The binder covers a broad, largely hydrophobic and mostly helical surface of RING finger protein 207 from Neoptera, with loops and scattered charges around it. It is a 69-residue minibinder with two helices. All structures and binding effects described here come from computation, and none has been measured.

Target sequence: MSGPFHSSDGPGAEGAPSDGALQPRNPLLCFLCDDYYSEPCLLSCYHTFCSRCLRGRDVDGKLTCPLCGQTTQLKEGAPLPPADMLMRQLIELSNAENPPCANCDKRDKASMYFCSTCGQALCSHCRENTHRAKMFSTHEVVHMSKCSKEGHRRCAVHGEQYIMFSNSQKNMLCVNCFRDTPAEARLHCVDIDTAYTQGCKKLDRAVLTDYFISPIFEFLFNSMPVHLICMLTLKFQGM

Starting binder: HFARFDSREEMRAFLIKIMEILFDELEKLKKDYKKSNKNGGGHNGSTFPNAIRRMAVIMKIVFRQFFFF

Each mutant is built on the working design, the best binder so far, and compared with it. Mutations always refer to the binder, and the residues they touch belong to the target.

## I52L+A56V

In the second helix, I52 rests on target V207, while A56 grazes L203 and V207. How would you characterise the impact of I52L+A56V on the bound state? Its predicted stability is about the same, so the starting binder stays. L52 moves to F212 and V56 takes over V207, apparently trading one hydrophobic contact for another.

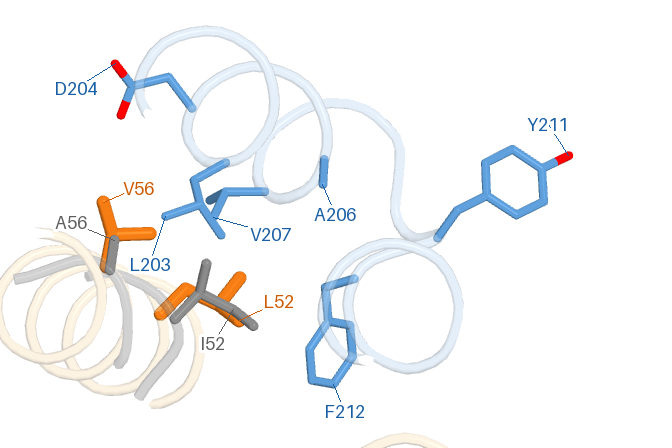
I52L+A56V near target L203, V207 and F212, with old side chains gray, new ones orange and target residues blue. In every panel, a dashed line is a polar contact in that particular model; some don't hold up in repeat predictions, and the text doesn't count them.

## F5I+E25K

F5, in the N-terminal loop, touches target A96. E25, in the first helix, lies against L86 and near the like-charged D84. Does F5I+E25K weaken the interaction? Yes, severely, by prediction. Lysine might seem a natural partner for D84, but the mutant has no reliable modelled placement, so contacts cannot explain the loss.

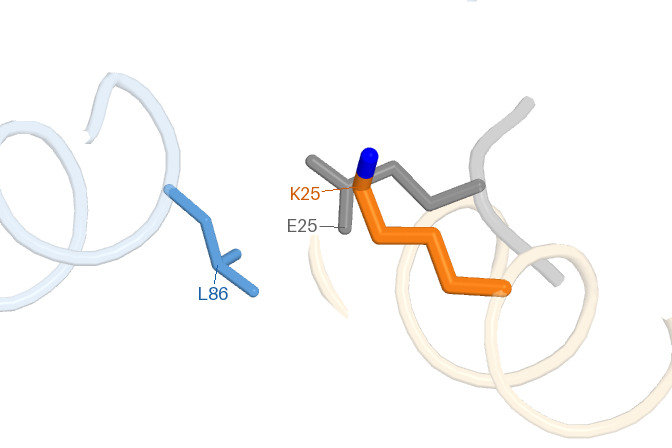
E25K beside target L86.

## L26Y+K30A+R64L

L26 and K30, in the first helix, touch target F217 and F212 respectively. R64, in the second, meets Y196 and forms a salt bridge with E97. How does L26Y+K30A+R64L fare against the working design? It is predicted to fare far worse. Y26 adds I213 and S214, but A30 scarcely reaches F212, and L64 keeps only Y196. Binder Q65 also loses its hydrogen bond to E97, so weakened polar anchoring may contribute.

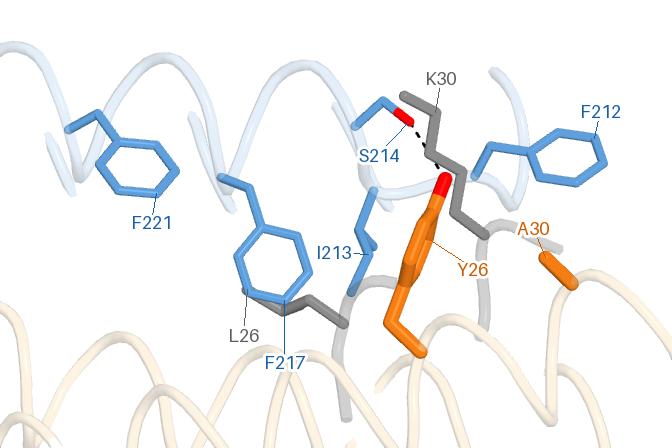
L26Y+K30A near target F212, I213, S214 and F217.

## Y33R+M59I

Y33 leans on target F212 and I213, and M59 on L203, F217 and L220. Is binding diminished in Y33R+M59I? No, it is predicted to hold about level, and the working design stands. R33 makes only glancing contact, while I59 swaps F217 for F219. Binder K30 picks up I213, perhaps compensating.

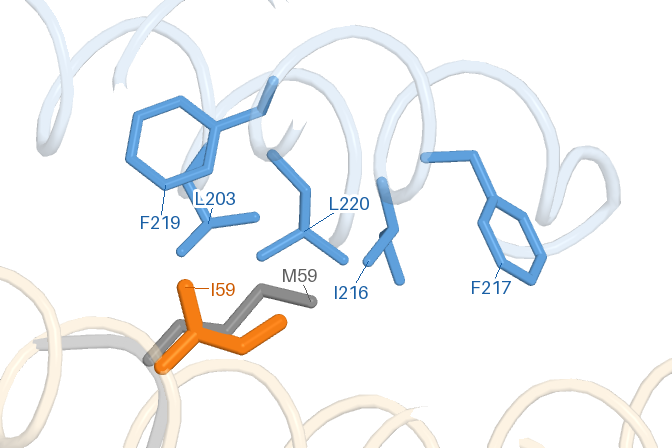
M59I among target L203, F217, F219 and L220.

## F23L+F68Y

F23 touches target F221, and F68, near the C-terminus, sits among H152, I192, D193 and Y196. Is F23L+F68Y an upgrade? No, the prediction is a sidegrade, and it is set aside. Y68 gains hydrogen bonds with H152 and D193, but L23 loses steady contact, so the effects may cancel.

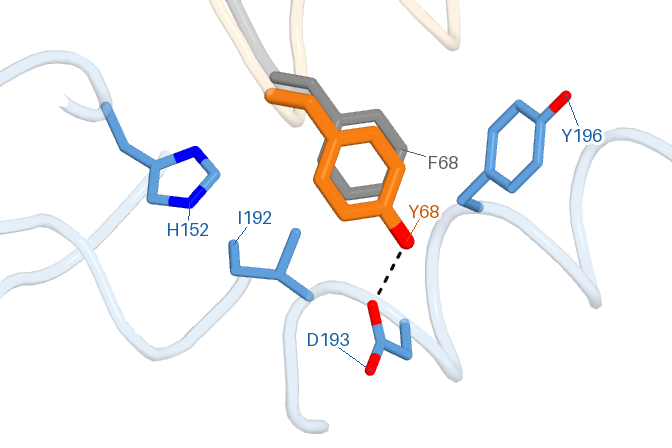
F68Y among target H152, I192, D193 and Y196.

## D6L+L15M

D6, in the N-terminal loop, has no lasting partner, and L15 only brushes target L93. How does D6L+L15M look for binding? Promising: predicted binding improves, and this becomes the working design. L6 settles on A96, while M15 still just brushes L93. The binder shifts, bringing its F5 against F114, M144 and C147. Replacing a charge with a greasy side chain plausibly helps seat the loop, though neither mutation is tested alone.

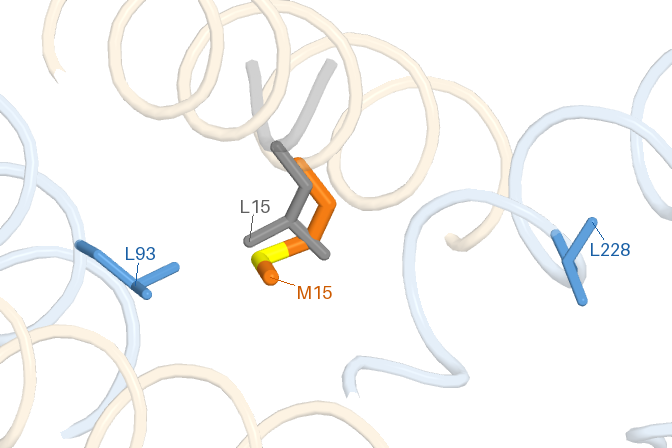
L15M near target L93 and L228.

## I52L+M59L

I52 now touches target I216, F217 and L220, and M59 meets L203, L220 and M224. What does I52L+M59L do to the bound state? It is essentially unaltered in the prediction, so the working design stays. The binder shifts, L52 keeps only faint contacts, and L59 lies against L203 and I216. These positions seem to tolerate similar aliphatic side chains.

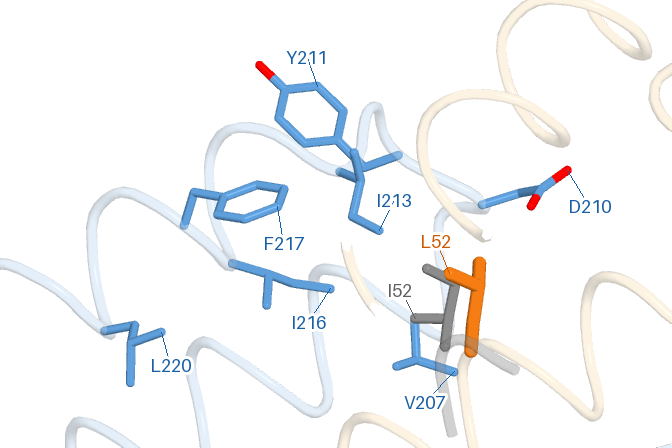
I52L near target V207, I213, I216, F217 and L220.

## A3F+F63L+F66Y

A3 skims target N95 and P99. Late in the second helix, F63 touches Y196, G199, L203 and M224, and F66 touches F165, M172, V226 and I229. Does A3F+F63L+F66Y weaken the interaction? No, it is predicted to tighten, and all three mutations are carried forward.

F3 covers A96, P99 and F114, and its backbone hydrogen-bonds to that of G119. As the binder shifts, its H1 and F2 engage Q120 and C118. L63 fits among Y196, G199, F219 and P225, and Y66 among M172, P225, H227 and L228. A better anchored N-terminus is a likely contributor, but the credit cannot be divided.

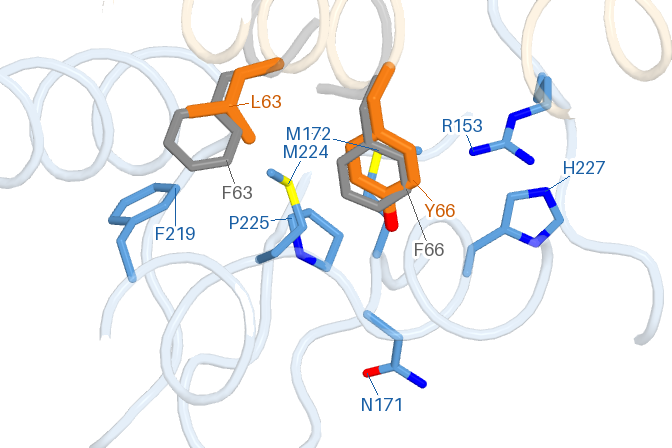
F63L+F66Y near target M172, F219, P225 and H227.

## E25K+E27D+F68L

E25 remains by target L86 and D84, E27 grazes F217, and F68 touches A16, I192, D193 and Y196. How does E25K+E27D+F68L compare with the working design? It is computed to be far worse. K25 and D27 find no steady partners, and L68 keeps only Y196 while adding a backbone hydrogen bond to R153. The binder shifts and loses N-terminal contacts. Leucine may underfill the ring's site, although E25K has now appeared in two large losses.

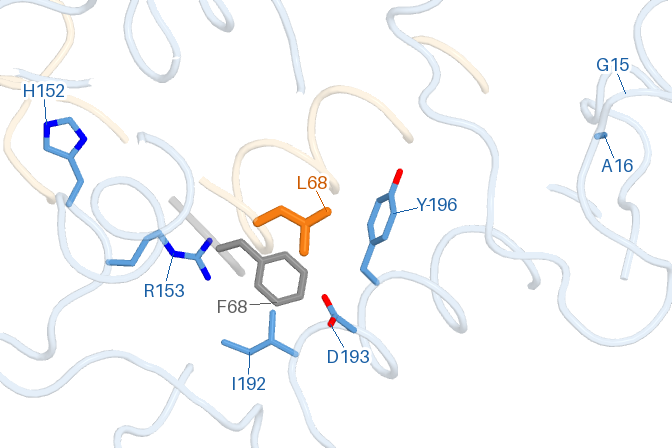
F68L near target R153, I192, D193 and Y196.

## H1Q+I16K+F67L

H1 makes a backbone hydrogen bond with target Q120, I16 touches M231, and F67 nestles among F165, M172, I192, A195 and Y196. Does binding suffer with H1Q+I16K+F67L? No, predicted binding is about equal, and nothing is adopted. Q1 loses its bond, but K16 and L67 keep the old partners. Lysine's long hydrocarbon stem can probably stand in for isoleucine here.

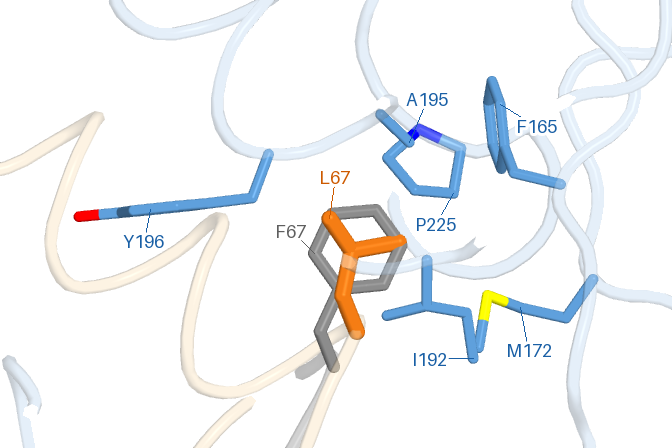
F67L among target F165, M172, I192, A195 and Y196.

## A56V+F67L

A56 touches target L203, and F67 occupies the same hydrophobic pocket. Is A56V+F67L a step up? By prediction it is a step sideways, leaving the working design in place. V56 adds V207, while L67 gives up I192 and keeps the rest. Both sites appear to accept modest changes in size.

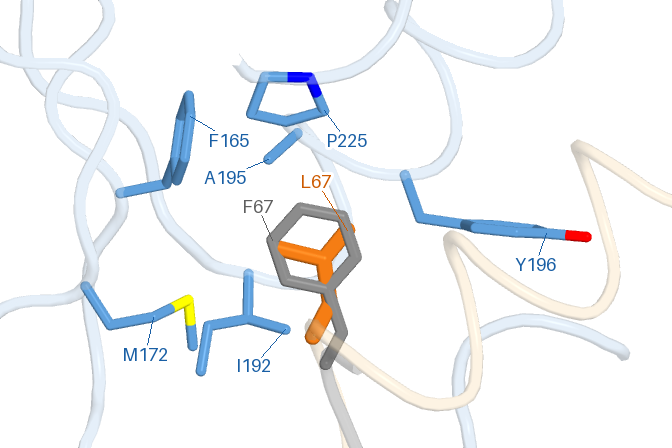
F67L near target F165, M172, I192 and Y196.

## L6N+Y33V

L6 rests on target A96 and E97. Y33 lies along Y211, F212 and I213, hydrogen-bonding to the Y211 backbone. What is the outlook for L6N+Y33V? Poor; predicted binding deteriorates. Neither new residue holds a steady contact, and the shifted binder loses its grip on C118, G119 and Q120. A polar residue at 6 may unseat the loop, while valine may be too short at 33.

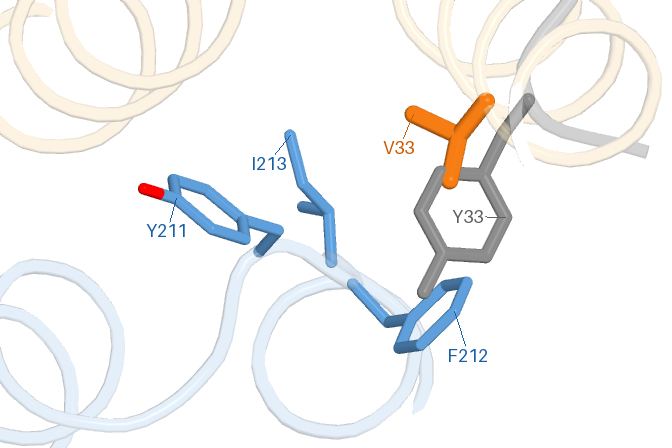
Y33V near target Y211, F212 and I213.

## P49V+M55D

In the second helix, P49 meets target D210 and Y211, and M55 lightly touches L86 and I216. How does P49V+M55D affect the bound state? It is strongly destabilised in the prediction. V49 only grazes D210, and D55 has no stable partner. A charge in hydrophobic surroundings is a likely cost, though losing proline could also matter.

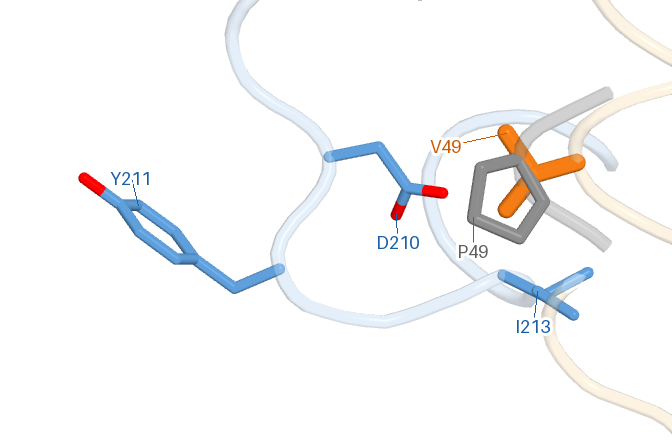
P49V near target D210, Y211 and I213.

## F2S+M11K+I52L

F2 touches target C118 and G119, M11 touches L93 and E97, and I52 meets V207, D210 and I216. Does F2S+M11K+I52L loosen the interaction? No, it is predicted to be essentially unaffected, and the working design remains. S2 keeps G119, and L52 rests on V207 and I213. K11 retains L93 and forms a salt bridge with E97, possibly offsetting the lost ring.

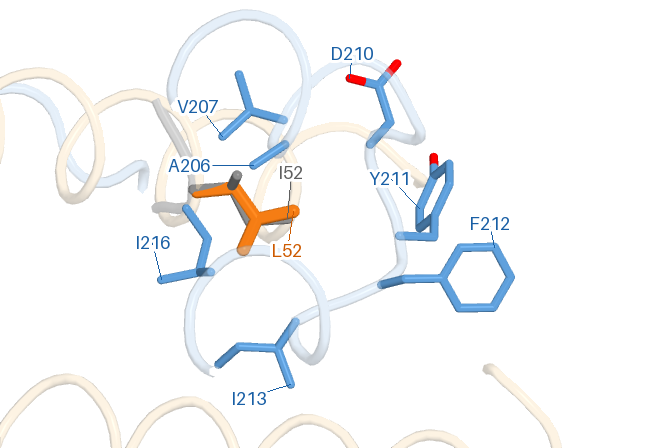
I52L near target V207, D210, I213 and I216.

## F14R+F67L

F14, in the first helix, lies over target E92 and L93, and F67 fills its pocket beside Y196. How does F14R+F67L fare? About equally, by prediction, so it is not kept. R14 makes only slight contact, and L67 loses F165 but holds its other partners. Neither position seems to require an aromatic ring.

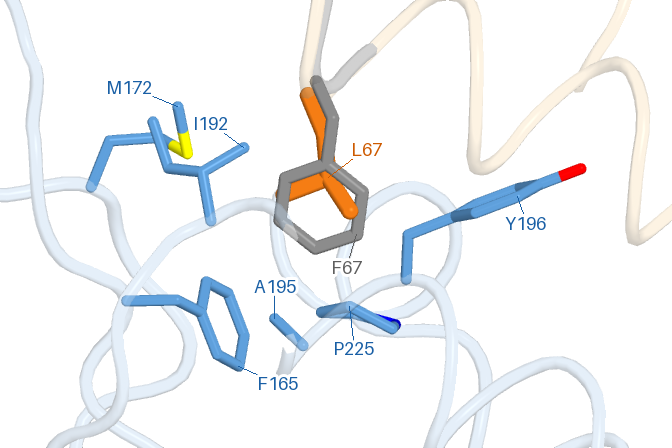
F67L near target F165, M172, I192 and Y196.

## K17N+R54W

K17 touches target Q89. R54 lies against L42 and Y46 and forms a salt bridge with D84. Is binding diminished in K17N+R54W? Yes, predicted binding falls sharply. N17 hardly reaches Q89. W54 touches Y46 and L86 and hydrogen-bonds to D84, but this probably cannot replace the charge pairing.

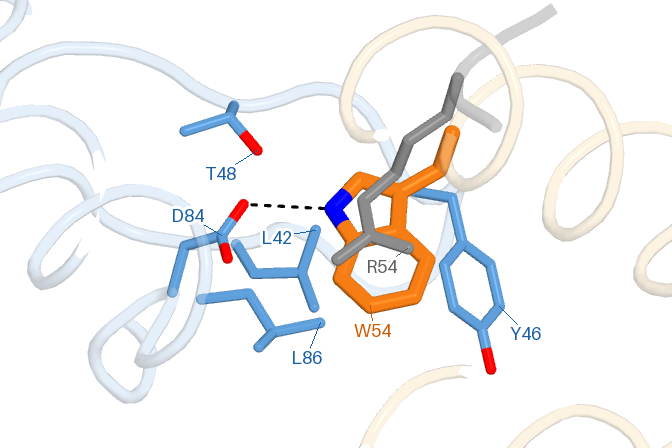
R54W near target L42, Y46, D84 and L86.

## E25W+Y33F+K60R

E25 adjoins target L86, and Y33 bonds to the Y211 backbone. K60 lies along C200 and L203 and pairs with D204. Is E25W+Y33F+K60R an upgrade? No, it is a large predicted downgrade. W25 turns to Y46, F33 lacks the hydroxyl and keeps only I213, and R60 preserves the salt bridge but loses L203. These losses may add up, and once again a poor mutant has replaced E25.

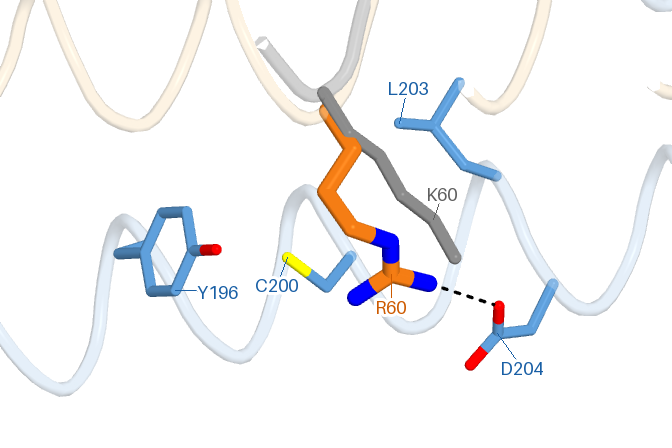
K60R near target C200, L203 and D204.

## D24L+R53M+I61N

D24 has no steady partner. R53 touches target V207 and forms a salt bridge with D210, and I61 rests on P27 and L90. How does D24L+R53M+I61N look for binding? Very poor, according to the prediction. L24 and M53 make no lasting contacts, N61 keeps only L90, and the binder shifts, losing N-terminal contacts. The broken salt bridge and a polar amide on a hydrophobic patch are both plausible causes.

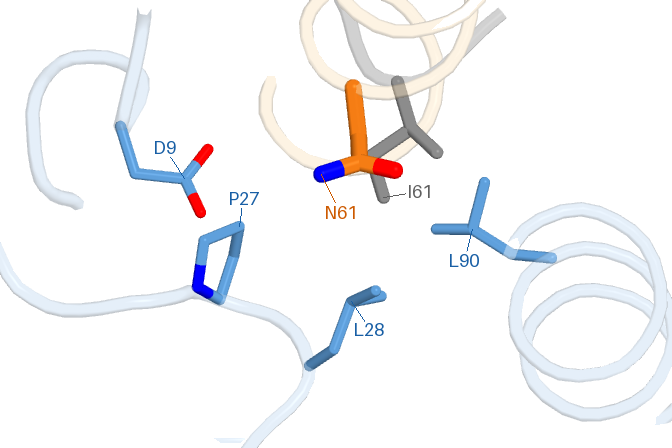
I61N near target P27, L28 and L90.

## What this target wants

The best design carries A3F+D6L+L15M+F63L+F66Y. It is predicted to bind far better than the starting binder, with a confidently modelled interface.

Final binder: HFFRFLSREEMRAFMIKIMEILFDELEKLKKDYKKSNKNGGGHNGSTFPNAIRRMAVIMKIVLRQYFFF

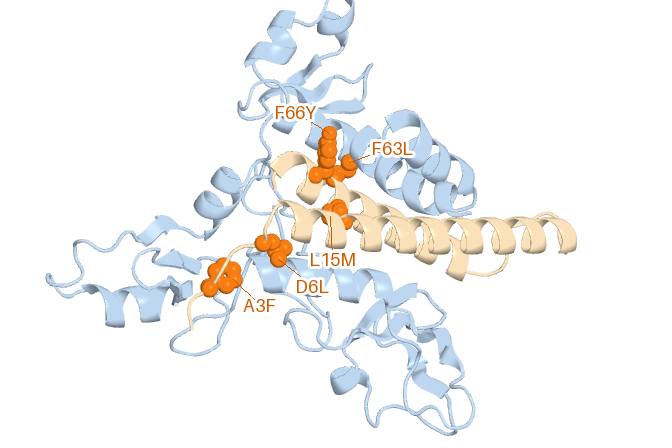
The final complex, with the target pale blue, the binder pale orange and side chains that differ from the start as orange spheres.

The predictions favor a hydrophobic N-terminal loop, with binder F3, F5 and L6 covering the target surface around A96, P99, F114 and M144. They also favor nonpolar helix faces: binder I18, L22, I58 and I61 meet the L86 and L90 patch, while L63, Y66, position 67 and F68 cover the region around M172, I192 and Y196. Leucine is tolerated at binder positions 52, 59 and 67.

Around this core, the predictions favor keeping binder R53, R54 and K60 opposite target D210, D84 and D204. Things to avoid include small polar or charged residues at binder positions 6, 55 and 61, and replacing E25, despite its like-charged neighbor. Because every mutant combines changes, these preferences for individual positions remain inferences.